# Tuning an antibody Fv against a bacterial peroxiredoxin

The surface this antibody covers is made of helices lying beside a β-strand, with exposed hydrophobic and aromatic side chains and charged residues among them. It belongs to a bacterial thioredoxin-dependent peroxiredoxin, an enzyme that reduces peroxides. All the structures and binding outcomes here are computed, and none has been measured.

Target sequence: MNFPFTNGDKAFDFQLTDCLGKEWRLSDHSGKLVCLYFARGEYCPTTRGEFAYFNAFARLFKKMNCEFVFVVNGGRAEHAKFAKDLRIALPILVDDDGAIGEKYGIYGVNHNDMKRDDYKNYIAPGVYLIDVEGEISAFWLASAPRGLPSPESILGILGYAEHNNGKY

Starting Fv: VH: EVQLQQSGTVLARPGASVKMSCKASGYNFEIFAMHWVKQRPGQGLEWIGTIFPELGIASYNQKFKGKAKLTAVTSASTAYMEVSSLTNEDSAVYYCTRSFAGYTFLMGYWGQGTSVTVSS VL: DVLMTQTPLSLPVSLGDQASISCRSSQSDEYSNVLNFPEWYLQKPGQSPKLLIYKVSKRLSGVPDRFSGSGSGTDFTLKISRVEAEDLGVYYCFQGVYGPTFGGGTKLEIK

The two are predicted to dock like this:
């Protein structure tokens, strides 16, 4: 897996539409802390639990001046139903062809391909923290020995940034 | 200013439960996380878990799931921890602590500790 | 979880000596910003812990400048340039990024 970033690199700008049809662009959130969670999708029971658990912290992310979004590979209608059924307030961005995830070193199978019983090519989820100036400050990959952060750990890190003028 | 006042020393028997308190003052209790830390005699510090009073939820160190239960009563500005099925391993000083800023683990404000001794 | 290993367990000194305490994390995450490691706490006898340093090297307001933190990767150090009696106690390193974890402690004590 080729990883495209080092500490302090500018995050790649992009625009996606969330599962409910709302546009979202990374550069529109300059001046905020941004957390991107590249995830498998609602078809995965573990991921459904993660979405619900992170969503329980949505209000605290907002209070910390953090724009938190999920990014999934396709499945727009399925994620719209999931978000409505479970009242997910955090935006679920849909990366229809996986192009944005690939730019962020997240390789995997599009949601539609996961319906074909070849789960061997699944997405390796990842989390990115981006500071108020659009620079990547921390990231985690599910394939790394440490795994992915909890919402509590993310809040802790956001607190460092808030205390330090939006820089980690 | 910010103060965390913990409940008094507990002498308990094995198998019992103990519920200890941490009364906060000098800040808006509801909007800050409260952390709990264990220290056995002559040993180091160990994070037990964190309660988020605004959300009404708690998160635990896997080691303490089922052993410790964290709650809060926002109208009383008080966090509680209950430790159940006590053994000698639970004899310790238990601290409540609040982050210096926001929800961080920068534990800048500490209670005085509650000493729990479990003896047969 | 990340293990935080401190050395030495006990560090006897004379007042005025320089002291150096090591903290090593069990893993380096090549895909993570290690500059968010670690915090240092001091617990004096009979007292609650006190936060001294965060993010490796940043002193809290009121912490004397004889305390300095440094390090990168998996290896971090707390130095005290001239030990005073008020500096005696047990020092803990801590990280909150990968499940909150304290080091085992280093007791700074008089020879």

Numbering runs sequentially along each chain rather than by an antibody scheme. Binder residues are marked heavy or light, and all others belong to the target. Each step modifies the incumbent, the best design so far.

## Step 1: heavy Phe52Val and light Asn36Ile

Heavy Phe52, in CDR-H2, rests against target Phe57 and Glu152, while light Asn36, in CDR-L1, has no consistent partner. The variant scores far below the starting design, which stays the incumbent.

No reliable binding arrangement emerges, so there are no new contacts to inspect. Valine may be too small to replace the ring against target Phe57, but the light change could also be responsible.

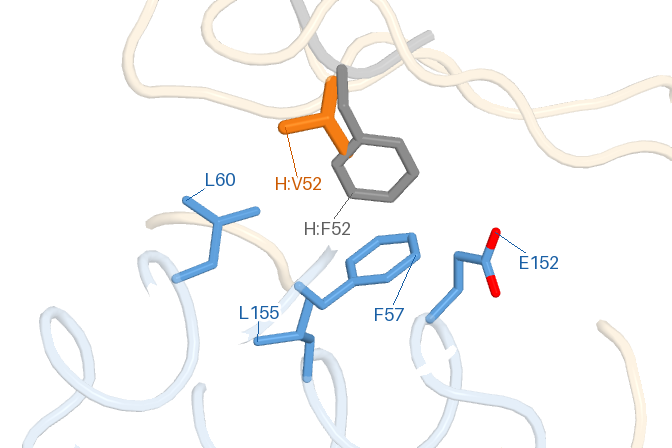
Heavy Phe52Val, with the old side chain gray, the new one orange, and target Phe57, Leu60, Glu152 and Leu155 blue. These views use one predicted model apiece and draw its polar contacts as dashes; only those that persist from model to model count as bonds in the text.

## Step 2: heavy Thr104Gly, heavy Phe105Tyr and light Gln27Tyr

In CDR-H3, heavy Thr104 lies over target Gly156 and Gly159, and heavy Phe105 grazes Glu152 and Gly156. Light Gln27, in CDR-L1, makes no lasting contact. Together the changes are predicted to improve binding, and all three carry forward.

Heavy Gly104 only brushes the helix, but heavy Tyr105 settles on Gly156, heavy Ala101 on Gly159 and heavy Leu106 on His163. Light Tyr27 reaches Arg146, and light Asn33 gains a backbone hydrogen bond with Phe139. Glycines leave a helix face flat, so removing the branched threonine may let the loop fit better, though no single change can take the credit.

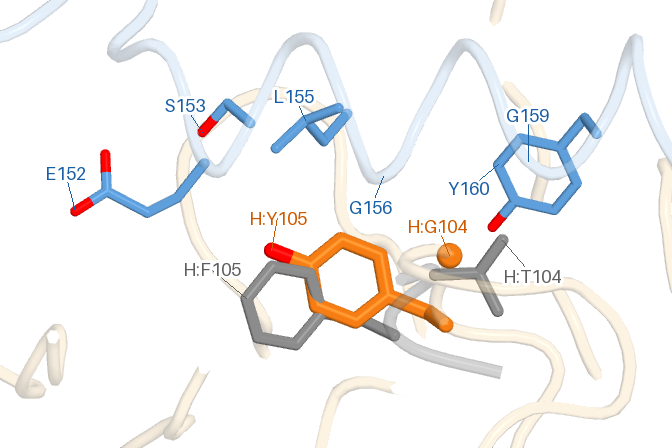
Heavy Thr104Gly and Phe105Tyr beside target Glu152, Leu155, Gly156 and Gly159.

## Step 3: heavy Tyr103Glu and light Ser32Ala

Heavy Tyr103, in CDR-H3, covers a hydrophobic patch of target Leu60, Met64 and Leu155. Light Ser32, in CDR-L1, touches Trp140. Predicted binding is about the same, and the incumbent stays.

Both replacements keep those partners. Glutamate probably uses its methylene groups for the job, which suggests that the patch does not require a ring.

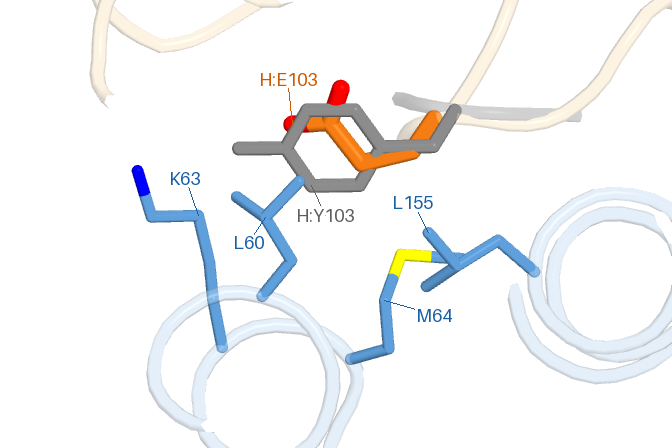
Heavy Tyr103Glu with target Leu60, Lys63, Met64 and Leu155.

## Step 4: light Asn33Tyr

Light Asn33 lies against target Phe139, and their backbones share a hydrogen bond. With tyrosine here, the design scores about level with the incumbent and is not kept.

The backbone bond survives, and the tyrosine adds packing and a hydrogen bond with Asn7, while light Tyr31 loses Phe3. These gains and losses may cancel.

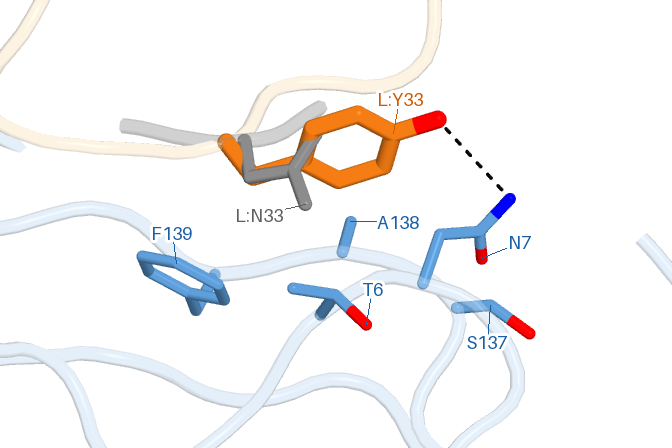
Light Asn33Tyr near target Asn7, Ser137 and Phe139.

## Step 5: heavy Ala101Leu, Tyr103Lys and Tyr105Lys

Within CDR-H3, heavy Ala101 touches target Gly159, heavy Tyr103 the hydrophobic patch, and heavy Tyr105 Gly156. This variant is predicted to bind much more weakly and is dropped.

Heavy Leu101 meets His163 instead of Gly159, heavy Lys103 retains only Leu60, and heavy Lys105 stays on Gly156. Positive charge near target Lys63, poorer hydrophobic coverage and extra bulk against the flat helix are all plausible costs, which this step cannot separate.

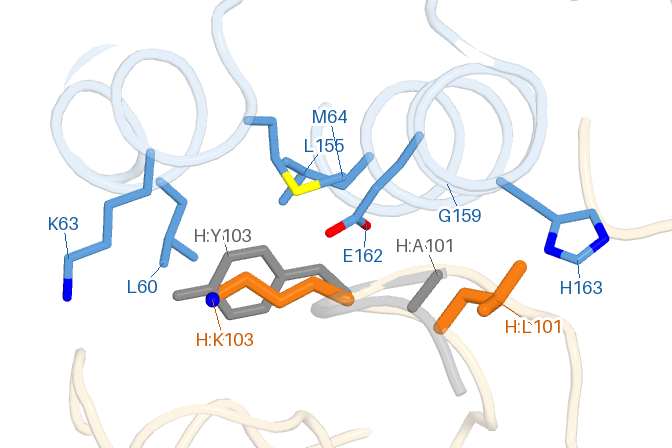
Heavy Tyr103Lys and Ala101Leu with target Leu60, Lys63, Gly159 and His163.

## Step 6: heavy Tyr105Lys and light Asp29Met

Heavy Tyr105 sits on target Gly156, and light Asp29, in CDR-L1, just reaches Arg146. The result is a poorer predicted binder, so neither change stays.

The lysine only skims Gly156, and the methionine finds no stable partner. Light-chain hydrogen bonds to Phe139, Leu141 and Tyr160 also disappear. A flat ring probably suits the glycine surface better than a flexible cation, although removing an acid near Arg146 may hurt too.

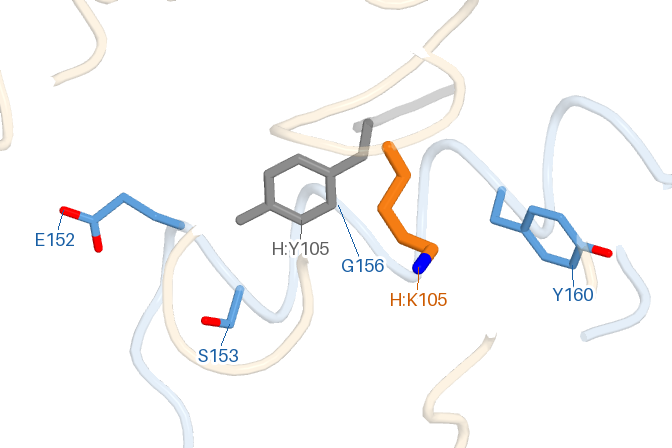
Heavy Tyr105Lys alongside target Glu152, Ser153, Gly156 and Tyr160.

## Step 7: light Tyr31Trp

Light Tyr31, in CDR-L1, contacts target Phe3, Leu141 and Ser143 and pairs its backbone with that of Leu141. The change leaves predicted binding essentially unaltered and is set aside.

Tryptophan keeps Ser143 and the backbone bond, but trades packing on Phe3 and Leu141 for Met1. The larger ring seems merely to exchange one hydrophobic surface for another.

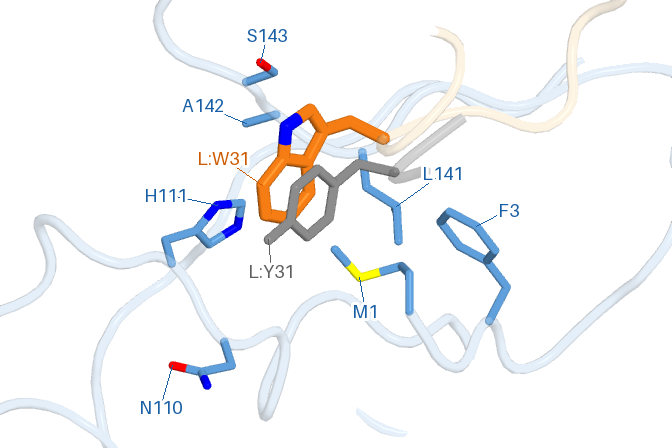
Light Tyr31Trp among target Met1, Phe3, Leu141 and Ser143.

## Step 8: light Asn33Ile

The incumbent still has light Asn33 paired with target Phe139. Isoleucine scores neither clearly above nor below it, so asparagine remains.

The new residue keeps both the packing and the backbone bond with Phe139 and adds Asn7, while light Tyr31 loses its backbone bond to Leu141. As with tyrosine, the tolerance may reflect a position that works largely through its main chain.

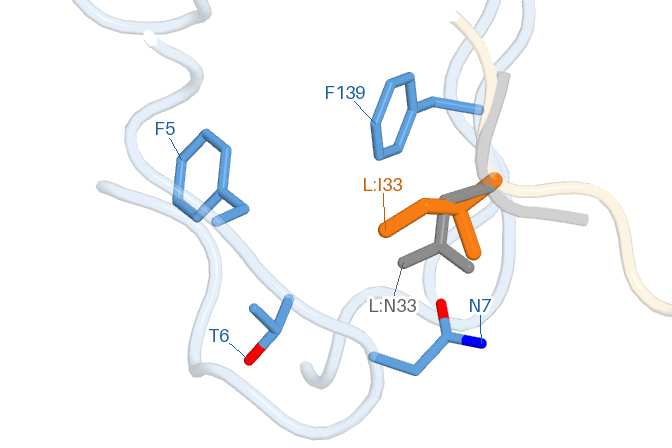
Light Asn33Ile with target Phe5, Thr6, Asn7 and Phe139.

## Step 9: heavy Leu106Pro

Heavy Leu106, in CDR-H3, spans target Tyr160 and His163. Proline is predicted to impair binding, and the leucine stays.

Proline reaches only Tyr160. Although heavy Phe100 picks up His163, heavy Tyr105 loses its packing on Gly156 and light Glu39 its packing on Tyr160. Proline's shorter reach and constrained backbone likely disturb the neighbouring residues as well.

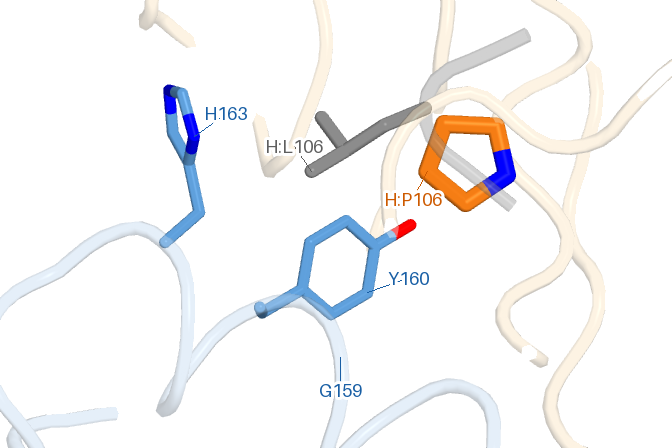
Heavy Leu106Pro next to target Gly159, Tyr160 and His163.

## Step 10: light Phe94Leu

Light Phe94, at the base of CDR-L3, has no persistent target contact. The variant is a comparable predicted binder and is not adopted.

Leucine does not engage the target either. Nearby, light Val97 loses Ile157 and light Tyr98 loses its hydrogen bond to Trp140, apparently at little net cost.

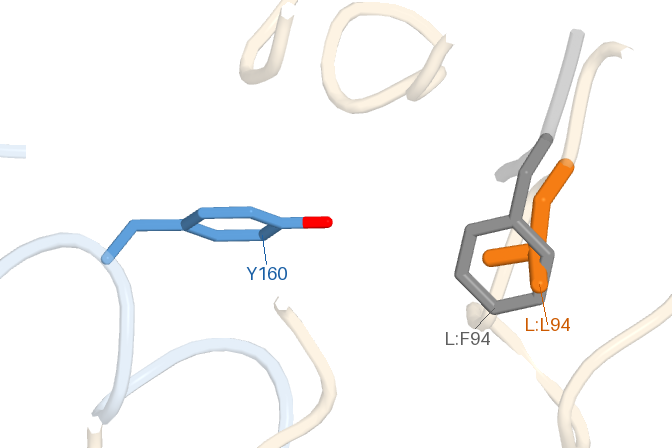
Light Phe94Leu, shown with target Tyr160.

## Step 11: heavy Ala33Asn and Tyr103Phe

Heavy Ala33, in CDR-H1, has no regular partner, whereas heavy Tyr103 covers target Leu60, Met64 and Leu155. The pair scores about even with the incumbent, which holds.

The asparagine finds nothing to engage, and phenylalanine keeps the whole patch. The tyrosine hydroxyl looks dispensable, as one would expect against nonpolar side chains.

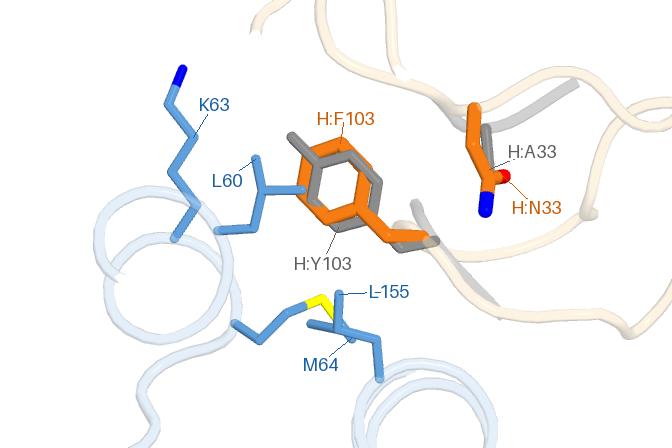
Heavy Tyr103Phe and Ala33Asn with target Leu60, Lys63, Met64 and Leu155.

## Step 12: heavy Leu55Lys and Tyr103Met

Heavy Leu55, in CDR-H2, nestles against target Phe57 and Leu60, adjoining the patch under heavy Tyr103. This design is predicted to bind more weakly and is discarded.

The lysine gives up that packing and sits close to the like-charged Arg59. Methionine keeps Leu60 and Leu155 but not Met64, and the light chain loses its backbone bonds to Phe139 and Leu141. Since heavy position 103 has tolerated quite different residues, repulsion of the lysine is the likelier cause.

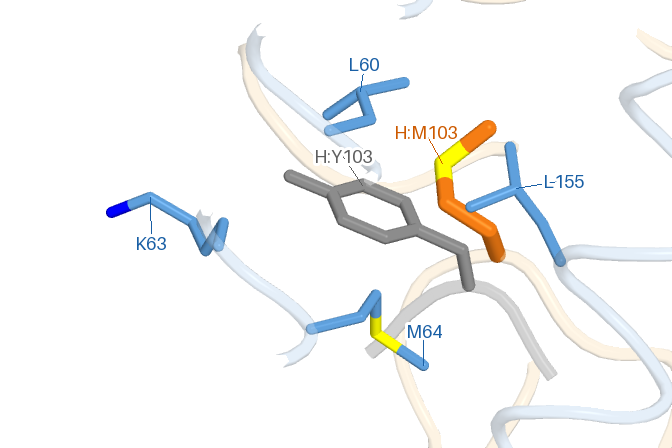
Heavy Tyr103Met beside target Leu60, Lys63, Met64 and Leu155.

## Step 13: light Tyr27Glu, Glu30Tyr and Asn33Ile

Along CDR-L1, light Tyr27 leans on target Arg146, light Glu30 brushes Phe3, and light Asn33 pairs with Phe139. Predicted binding hardly moves, and the incumbent is retained.

Neither light Glu27 nor light Tyr30 holds a contact, while light Ile33 touches Phe3 and Phe139. The backbone bonds to Phe139 and Leu141 are lost, and the contacts do not explain why that costs so little.

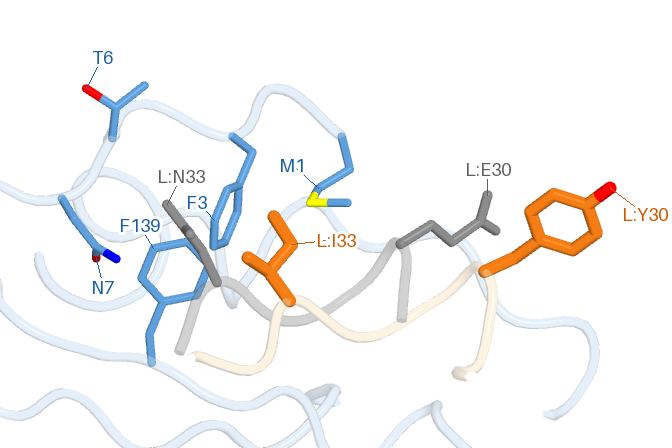
Light Asn33Ile and Glu30Tyr near target Met1, Phe3, Asn7 and Phe139.

## Step 14: heavy Leu55Val and Tyr103Asn

Heavy Leu55 touches target Phe57 and Leu60, and heavy Tyr103 touches Leu60, Met64 and Leu155. The variant is predicted to bind more tightly and becomes the incumbent, with both changes.

Each new residue contacts only Leu60, while heavy Ile57 gains Ala56. The contacts alone do not account for the gain. Smaller, uncharged side chains may let the heavy loops seat more comfortably, but neither change is tested alone.

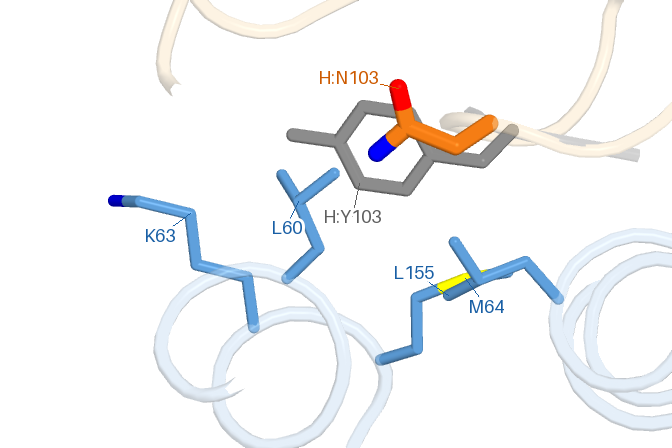
Heavy Tyr103Asn facing target Leu60, Lys63, Met64 and Leu155.

## Step 15: heavy Ile31Phe and Tyr105Ile

Heavy Ile31, in CDR-H1, lies along target Lys63, and heavy Tyr105 covers Gly156. The design scores roughly the same as the incumbent and does not replace it.

Phenylalanine keeps Lys63, isoleucine only grazes Gly156, and heavy Phe52 gains Leu155. Given the earlier lysine variants, staying uncharged may matter more at heavy position 105 than being aromatic.

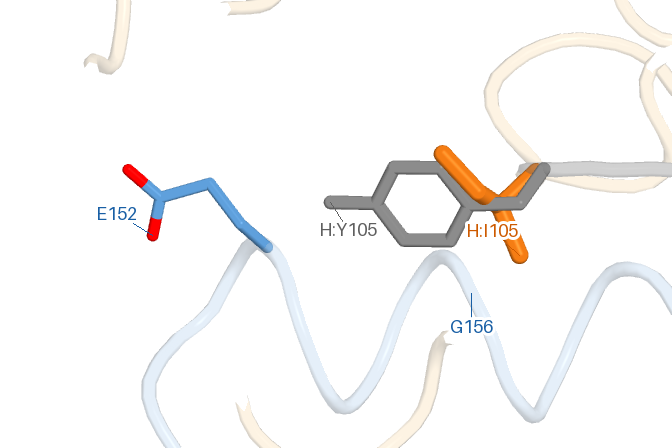
Heavy Tyr105Ile with target Glu152 and Gly156.

## Step 16: light Pro38Leu

Light Pro38, near the end of CDR-L1, has no sustained contact with the target. Leucine makes a better predicted binder and is kept.

It only just touches Tyr160, but light Tyr31 now packs against Leu141 and light Lys55 against Tyr160. The benefit of this lone change is probably indirect, with the loop free to adjust once proline's backbone constraint is gone.

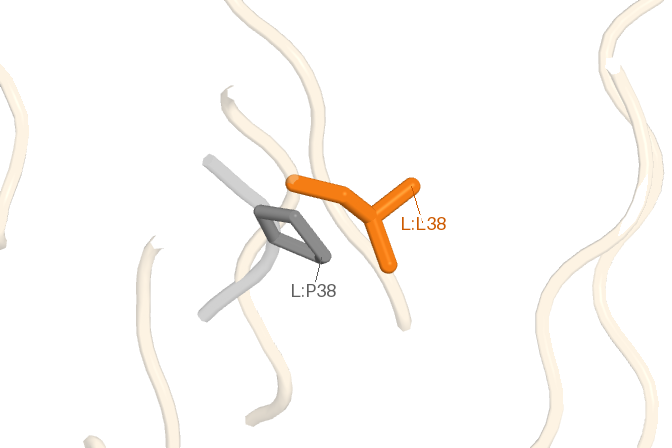
Light Pro38Leu, with no target residue close enough to be drawn.

## The resulting design

The best design overall is the one from step 16, which scores far above the start and has a confidently predicted interface. It carries heavy Leu55Val, Tyr103Asn, Thr104Gly and Phe105Tyr, plus light Gln27Tyr and Pro38Leu.

Final Fv: VH: EVQLQQSGTVLARPGASVKMSCKASGYNFEIFAMHWVKQRPGQGLEWIGTIFPEVGIASYNQKFKGKAKLTAVTSASTAYMEVSSLTNEDSAVYYCTRSFAGNGYLMGYWGQGTSVTVSS VL: DVLMTQTPLSLPVSLGDQASISCRSSYSDEYSNVLNFLEWYLQKPGQSPKLLIYKVSKRLSGVPDRFSGSGSGTDFTLKISRVEAEDLGVYYCFQGVYGPTFGGGTKLEIK

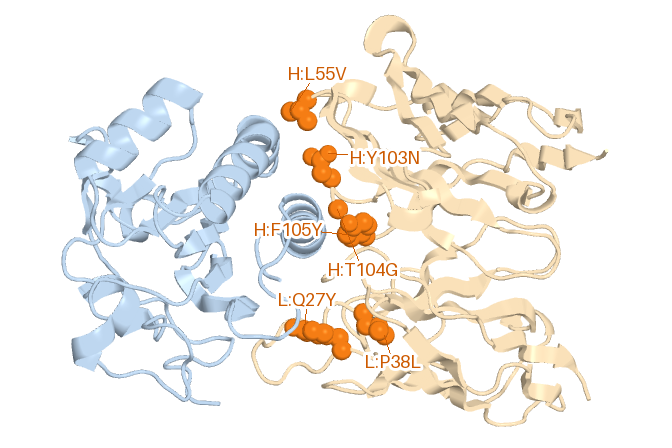
The whole final complex, with the target pale blue, the binder pale orange and the side chains that differ from the start as orange spheres.

## What this target wants from a binder

Around target Phe57 and Leu60, the predictions favor hydrophobic packing flanked by complementary polar groups. Aromatic heavy Phe52 and aliphatic heavy Val55 and Ile57 supply the packing. Heavy Glu54 forms salt bridges with Arg59 and Lys63, and heavy Ser59 hydrogen-bonds to Tyr53 and Glu152, though neither position is varied.

Along the helix bearing Gly156 and Gly159, they favor compact residues at heavy 101, 103 and 104, an uncharged one at heavy 105, and leucine at heavy 106 to span Tyr160 and His163. Heavy 103 also accepts larger side chains, and most of these preferences come from combined changes.

On the light side, the favored design pairs the backbones of light Tyr31 and Asn33 with target Leu141 and Phe139, with some freedom in side chain. Light Val97 and Tyr98 cover target Trp140, while light Phe37, Glu39, Tyr54 and Lys55 surround target Tyr160. Leucine is preferred to proline at light 38.

The predictions argue against proline at heavy 106 and, less directly, against shrinking heavy Phe52 or placing lysine at heavy 55, 103 or 105.